# A nanobody at the surface of an alpha/beta hydrolase

Target, an alpha/beta hydrolase: MRAGRYNRRSVPAPREESMSEEERRTQLIDGPVGKLQLLIDRPGMPVRGIALISHPQPLLGGSPKHRVPLTLSRKLCSAGWLTVRPSFRGVEGSEGAYAEGIGEAQDMLAVIAYLRNEYPRLPLALVGFSFGAYVFARVASELSPPADAIVLMGLPVGTVPGGRDYQAQAVPAECLLLHGEADEMAPLANLLAWARPHQREVLLYAGADHFFKGCLEKAVERVLQHLQRTAT

Starting nanobody: QVQLVETGGGLVQAGGSLRLSCATSGFTLSEAYPGWYRQAPGKERELVASIGTRGRIYYADSVKGRFTISRDNAKNTISLEMNSLKPDDTAVYYCNIIVLDKGGSFNWGQGTQVTVSS

Folding the sequences together gives this model.
């Protein structure tokens, strides 16, 4: 049932559902080495949980406005998730300098502390892409209490083209791993070598590259389904 | 209410040692993420050392082998033992805590000055 045309503060009954209630705001919070910028998208319906969504490699121009985290944010927010896209240190309004995933993981623990203080009863999902998946693997390995759901997309492992080396931390068994079969930036062979000792399930998108070209919407729908099943 | 109180800073000759201590209260230290940061004049604040809840310890490359972070859960203290001090270690040192259970908090002590003279 829709609320009337009036502002919900002037009418204590149910709030009006509309696009005017789905808003992105920019929040600055104090982080370990300086301010951290958060892009927060609030759904126009009762919030079912928080999705913390990370962005790709800053050294290659990655930011929370990249198509993958943006598509994740739009889909999850339309389904009732409060989405939070932090800028890693040194990106956009976030202070500090690139720290190869270690400092970024500390920053994300501070972000999670903020979110748990602001929304102490909401479940928390971590949704990481590329470098952000690498950071979130480390966060998940340290986080107590654990996240209610974890999804890693395009997780780089080992030495990748360009010479960067990713010593990815082990993740909980229930973590959802999504990967493009033809990913040339985070080679599938490296991921499988990392996954094999624990027999981790990996959902492969045949023919897809690092950015899930041609199937990103399908991948994002699968992320939503995972969050709905494991974070409720 | 989380409280962090640093002690142990001061003036020391290069090559000397200091032990910083951070008295904590208002949270369960064994379930928190303690760390030491420092900020030198004109520089950004940097992580010096940290302890994860499962005991994983990180040291910045600039202090590895010279500094030791420790946690005493029975005494609610976090310590930073600093040996072989260099003038480049001169900074205000801050105790930091991240608490993630039962809500969340992110807290700093007031800082303690360490000055290493050559």
């Amino acid at each position: 049932m829709r609320a009337g045309r009036y502002n919900r503060r002037s009418v204590p009954a149910p709030r009006e559902e509309s696009m005017s209630e789905e808003e992105r705001r920019t929040q600055l919070i104090d982080g370990p080495v300086g301010k951290l910028q958060l892009l927060i998208d609030r759904p126009g319906m009762p919030v079912r949980g928080i999705a913390l969504i990370s962005h790709p490699q800053p050294l290659l121009g990655g930011s929370p406005k990249h198509r993958v985290p943006l598509t994740l944010s739009r889909k999850l927010c339309s389904a009732g998730w409060l989405t939070v896209r932090p800028s890693f240190r040194g990106v956009e309004g976030s202070e500090g300098a690139y720290a190869e995933g270690i400092g970024e993981a500390q920053d994300m623990l501070a972000v999670i502390a903020y979110l748990r203080n602001e929304y102490p009863r909401l479940p928390l999902a971590l949704v990481g892409f590329s470098f952000g998946a690498y950071v979130f693997a480390r966060v998940a390995s340290e986080l107590s209490p654990p996240a209610d759901a974890i999804v890693l997309m395009g997780l780089p492992v080992g030495t990748v083209p360009g010479g960067r080396d990713y010593q990815a931390q082990a993740v909980p068994a229930e973590c959802l791993l999504l990967h493009g079969e033809a990913d040339e930036m985070a080679p599938l062979a490296n991921l499988l070598a990392w996954a094999r000792p624990h027999q981790r399930e990996v959902l492969l998108y045949a023919g897809a590259d690092h950015f899930f070209k041609g199937c990103l919407e399908k991948a994002v729908e699968r992320v939503l389904q995972h969050l709905q099943r494991t974070a409720t | 209410q989380v409280q962090l109180v640093e002690t142990g800073g001061g003036l020391v000759q290069a090559g000397g040692s200091l032990r910083l201590s951070c008295a904590t209260s208002g949270f369960t230290l064994s379930e928190a993420y303690p760390g030491w940061y420092r900020q030198a004049p004109g520089k950004e604040r940097e992580l010096v050392a940290s302890i994860g809840t499962r005991g994983r310890i990180y040291y910045a490359d600039s202090v590895k082998g010279r500094f030791t972070i420790s946690r005493d859960n029975a005494k609610n203290t976090i310590s930073l033992e600093m040996n072989s001090l260099k003038p480049d270690d001169t900074a205000v040192y801050y105790c930091n805590i991240i608490v993630l259970d039962k809500g969340g908090s992110f807290n700093w002590g007031q800082g303690t000055q360490v000055t290493v003279s050559s």

The site centers on a target helix bearing Gln106, Leu109, Ala110, Ile112, Ala113, Arg116 and Asn117. On one side lie a strand and loop running from Asp30 to Val33. On the other, a second helix presents Arg138, Ser141 and Glu142, followed by a loop from Leu143 to Pro145.

Both chains are numbered sequentially, without antibody-specific numbering. All structures and binding effects here come from computation, and none has been measured. The starting nanobody serves as the initial running best.

## The binding loops along the helices

The variant S50A, Y58F, V99P, G104S is expected to weaken binding greatly. It has no reliable pose, so only the old contacts can be read. Binder Tyr58 rests against target Ile102, while the other three residues only graze the target. Proline and the loss of a glycine could both restrict the shape of CDR3, but the four effects cannot be separated.

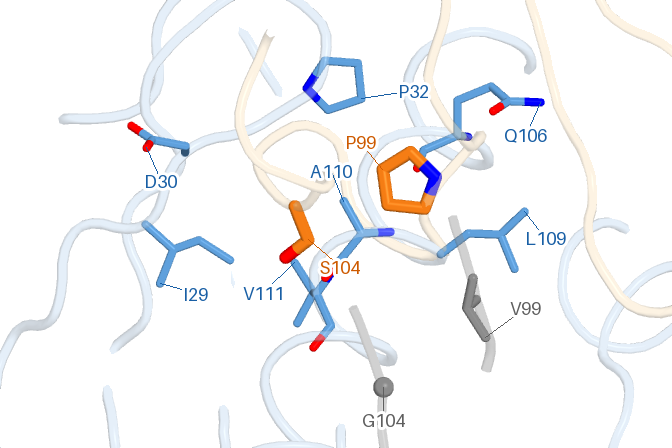
G104S and V99P, overlaid on the earlier pose near target Pro32, Leu109 and Ala110, with old side chains gray, new ones orange and target residues blue. In every panel, a dashed line is a polar contact in that particular model; only those that persist from model to model count as bonds in the text.

In this binder, Y33R with L100K sharply reduces predicted binding, and no dependable pose emerges. Binder Tyr33 ordinarily lies against target Leu109 and Glu142 and hydrogen-bonds to the backbone of Glu142 and Ser144. Binder Leu100 nestles among target Ile112, Ala113 and Leu143. Placing two positive charges on this largely nonpolar surface, near target Arg116, is plausibly costly.

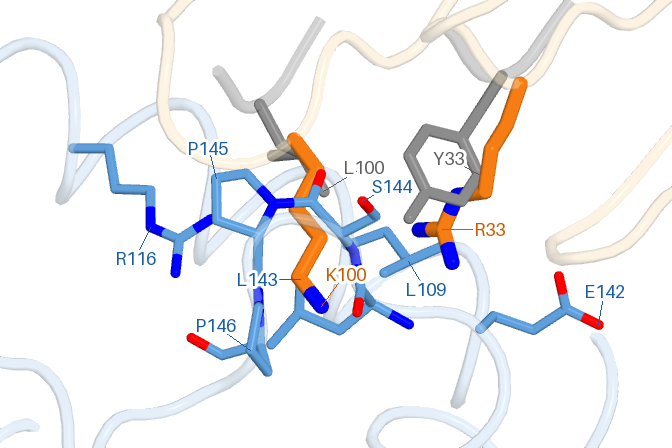
Y33R and L100K, overlaid on the earlier pose near target Leu109, Arg116, Glu142 and Leu143.

D101G versus the running best: stronger in the prediction. The binder's aspartate lies against target Pro145, whereas glycine only brushes Ser144 and Pro145. Removing a charge with no evident partner, or letting the loop bend more freely, may explain the gain. Elsewhere, binder Arg56 escapes the like charge of target Arg138, and binder Arg45 loses a hydrogen bond to the target's Gly31 backbone. D101G is carried forward.

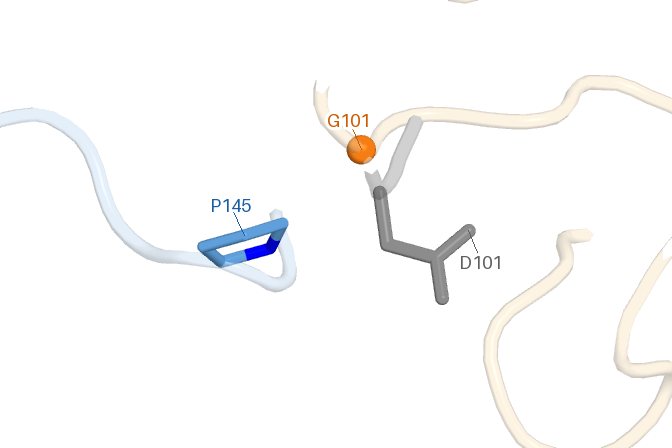
D101G beside target Pro145.

## CDR3 and the central helix

For T53V, I98V, L100F and G104D, the takeaway is that predicted binding deteriorates severely. No trustworthy pose shows the new contacts. Valine lacks the hydroxyl of binder Thr53, which bonds to the target's Glu142 backbone. The substitutions also shorten binder Ile98, which leans on target Leu109, put a rigid ring in place of the well-surrounded Leu100, and add a charge at position 104. Any of these could contribute.

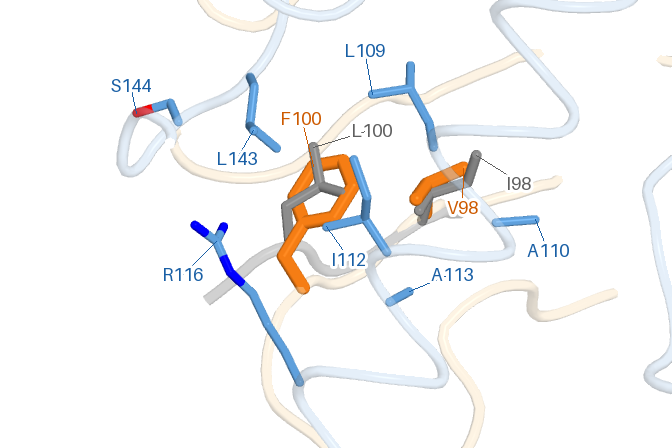
L100F and I98V, overlaid on the earlier pose near target Leu109, Ile112, Ala113 and Leu143.

Together, G104N and F106N greatly weaken modelled binding to the target, leaving the pose uncertain. Binder Phe106 covers target Asp30, Gly31, Pro32 and Ala110, a span that asparagine is probably too short to match. However, every replacement of binder Gly104 so far accompanies a large loss, so that position is also suspect.

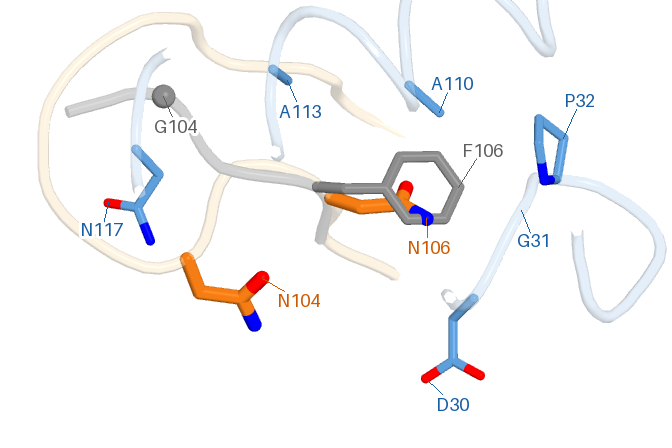
F106N and G104N with target Asp30, Gly31, Pro32, Ala113 and Asn117.

The pair I98L and L100G is expected to weaken binding drastically, and it yields no convincing pose. Both original binder residues touch target Leu109. Leucine keeps the volume of isoleucine but moves its branch point, while glycine removes the side chain at position 100 altogether. Poorer packing or an overly mobile loop could be responsible.

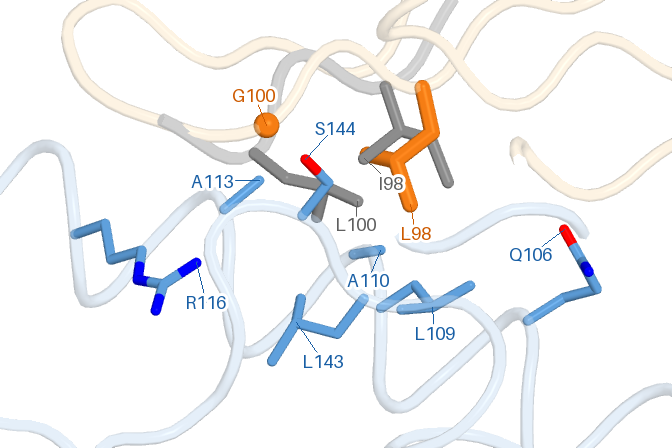
L100G and I98L with target Leu109, Ala113, Arg116 and Leu143.

## The flanks at target Asp30 and Glu142

In this binder, T53I with F106Q boosts predicted binding. Binder Ile53 trades threonine's contact with target Ser144 for packing against Glu142, and hydrogen-bonds to that residue through its own backbone. Binder Gln106 gives up the ring's broad contact for a hydrogen bond to the target's Asp30 backbone, which its longer reach may make easier than for asparagine.

Other contacts shift too. Binder Tyr37 now meets target Val33 and binder Ile98 meets target Ala110, while binder Leu47 leaves target Gln106 and binder Arg56 again approaches target Arg138. Neither substitution can take sole credit, and both are kept.

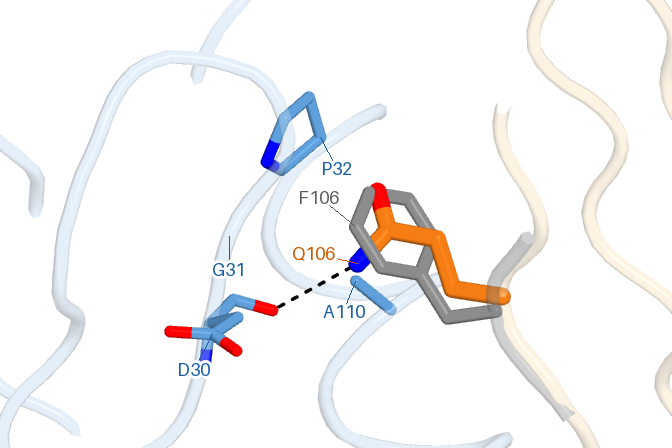
F106Q with target Asp30, Gly31, Pro32 and Ala110.

G52A, R54W, L100A and S105T versus the running best: predicted to be much weaker, with no credible pose. Binder Arg54 hydrogen-bonds to the backbone of target Ser141, a role that bulky tryptophan may be unable to fill. Binder Gly52 skims target Glu142, so even a methyl group might crowd it. The smaller side chain at position 100 and the change at lightly engaged Ser105 cannot be judged separately.

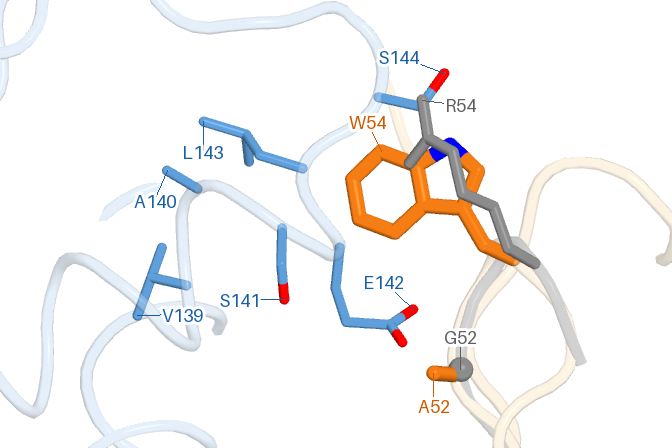
R54W and G52A, overlaid on the earlier pose near target Ser141, Glu142 and Leu143.

For S50Y with I53Y, the takeaway is that modelled binding declines, although new contacts form. Binder Tyr50 presses against target Gln106, which serine only grazes, and hydrogen-bonds to target Arg138. Binder Tyr53 retains the interactions with target Glu142 and adds Ser144. Meanwhile, binder Arg54 loses its bond to the target's Ser141 backbone. The two rings may displace CDR2 enough to outweigh what they add.

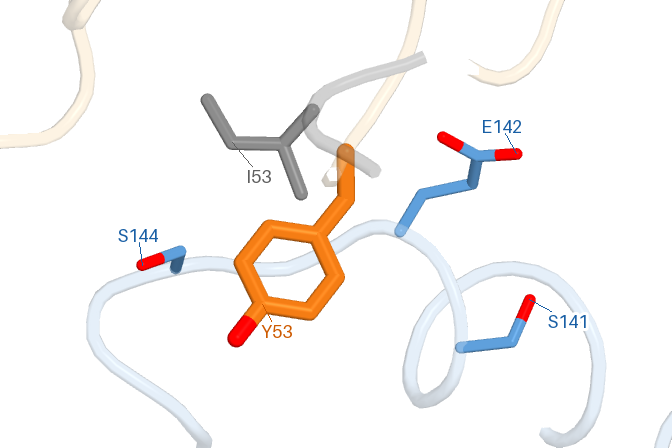
I53Y with target Ser141, Glu142 and Ser144.

## The surface around target Ile102 and Leu109

The combination G52A, Y58H, I98N, S105G strongly weakens computed binding to the target, and its pose is unresolved. Binder Tyr58 and Ile98 supply nonpolar contact to target Ile102 and to Leu109 and Ala110, respectively. The more polar histidine and asparagine probably suit these surfaces less well. The substitutions at the marginal positions 52 and 105 may also alter loop shape.

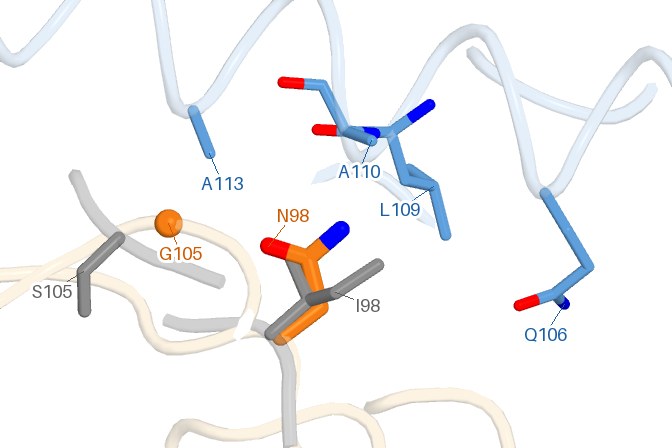
I98N and S105G, overlaid on the earlier pose near target Gln106, Leu109, Ala110 and Ala113.

The variant Y33R, S50M, I53T, Y58L is expected to weaken binding greatly, again without a reliable pose. Binder position 33 once more brings a charge toward target Leu109, and position 58 loses the ring that rests on target Ile102. Methionine adds bulk near target Gln106. Thr53 is present in earlier well-defined complexes, so it seems an unlikely sole cause.

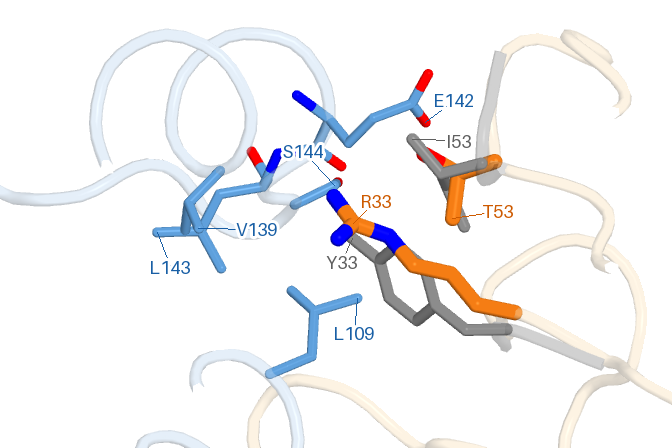
Y33R and I53T, overlaid on the earlier pose near target Leu109, Glu142 and Ser144.

## From target Arg116 across to Pro32

In this binder, V99Y with G103R leaves predicted binding essentially unaltered. Binder Tyr99, like valine, scarcely reaches target Ala113. Binder Arg103 turns glycine's glancing contact into a hydrogen bond to the target's Asn117 backbone and packing against Pro120. The cost of ordering a long, flexible side chain may offset these additions. The pair is not kept.

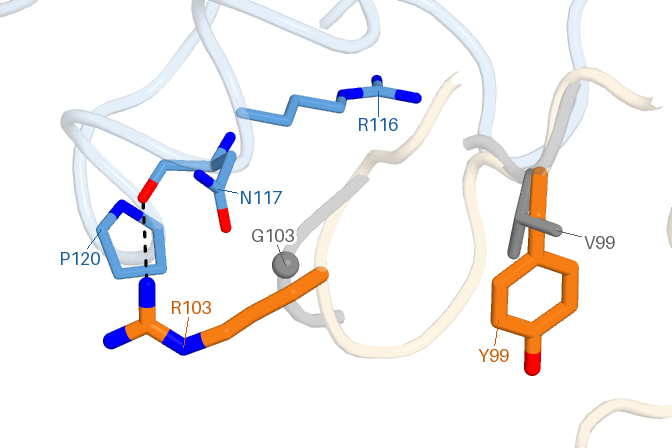
G103R and V99Y with target Arg116, Asn117 and Pro120.

Y33V, V99Y, L100A and K102R versus the running best: stronger, by prediction. Binder Val33 keeps the contact with target Leu109 but gives up tyrosine's interactions with Glu142 and Ser144. Binder Ala100 lets go of target Leu109 and Ala113, while retaining Ile112 and its own backbone bond to Arg116. Binder Tyr99 remains peripheral, and Arg102 brushes target Arg116, Pro120 and Pro145, where lysine has no lasting contact.

The smaller side chains may let the loops settle closer, since binder Ile53 now reaches target Leu143 and binder Gly103 forms a backbone-to-backbone hydrogen bond with target Arg116. L100A also appears in an earlier large loss, so its accompanying substitutions evidently matter. All four are carried forward as a group.

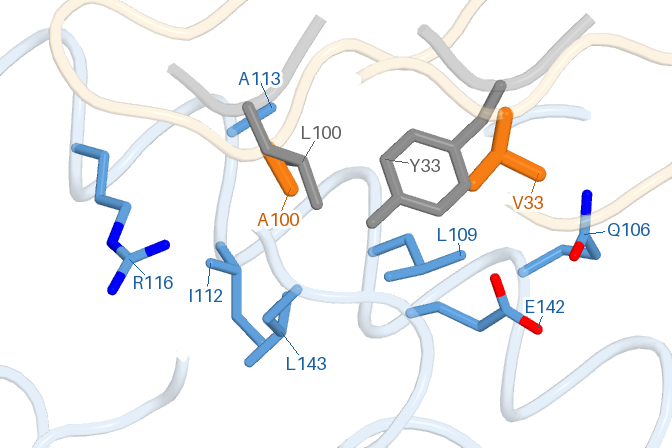
L100A and Y33V with target Leu109, Ile112, Arg116, Glu142 and Leu143.

For Q106M, the takeaway is that predicted binding holds roughly steady. Methionine exchanges the binder's hydrogen bond to the target's Asp30 backbone for packing on Gly31 and Pro32, while binder Ile98 loses contact with target Ala110. Polar and nonpolar contact seem to serve about equally here, and the running best retains glutamine.

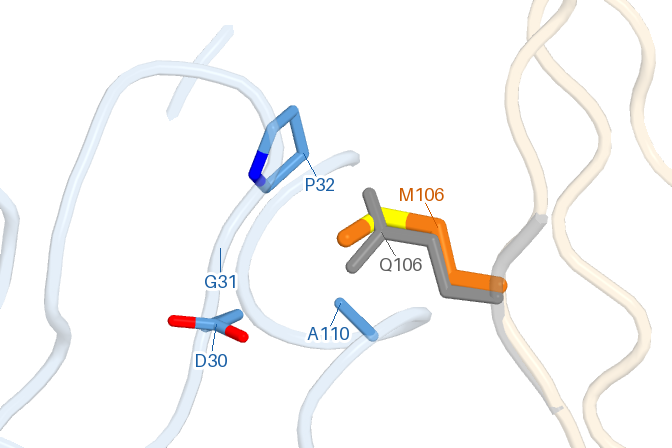
Q106M with target Asp30, Gly31, Pro32 and Ala110.

## The assembled interface

The best design overall carries Y33V, T53I, V99Y, L100A, D101G, K102R and F106Q. Its interface is modelled with confidence, and it is predicted to bind far better than the starting nanobody.

Final nanobody: QVQLVETGGGLVQAGGSLRLSCATSGFTLSEAVPGWYRQAPGKERELVASIGIRGRIYYADSVKGRFTISRDNAKNTISLEMNSLKPDDTAVYYCNIIYAGRGGSQNWGQGTQVTVSS

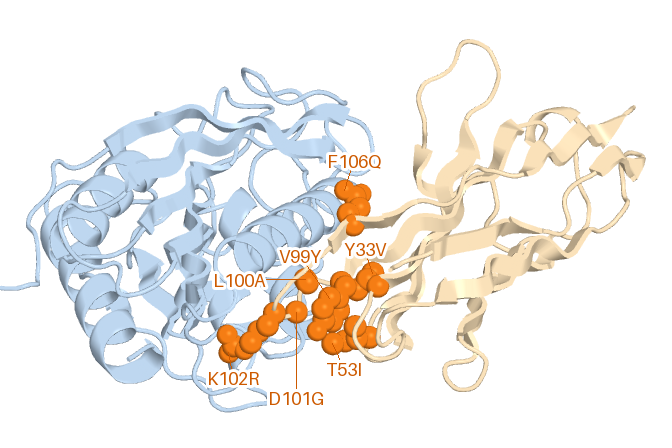
The whole final complex, with the target pale blue, the binder pale orange and side chains that differ from the start as orange spheres.

The predictions favor nonpolar cover for the target's central helix, supplied by binder Val33 and Ile98 on Leu109 and by binder Ala100 on Ile112. Backbone hydrogen bonds from binder positions 100 and 103 hold target Arg116, and glycine is preferred to aspartate at binder position 101.

On one flank, binder Ile53 packs against target Glu142 and Leu143, binder Arg54 bonds to the Ser141 backbone, and binder Tyr58 covers Ile102. Binder Arg56 forms a salt bridge with target Glu142 and hydrogen-bonds to Ser141, Gln169 and the Arg138 backbone. On the other flank, binder Tyr37, Arg45 and Trp108 engage target Pro32, and binder position 106 accepts either glutamine or methionine. These framework contacts and Arg56 are never tested by substitution.

The predictions disfavor variants with a positive charge at binder position 33 or 100, paired tyrosines at 50 and 53, or replacements of Gly52, Arg54, Tyr58, Ile98 or Gly104. Each of these warnings rests on combined substitutions, so none establishes a single cause. Overall, the predictions favor compact nonpolar side chains and well-placed backbone hydrogen bonds, and extra contacts alone do not ensure a gain.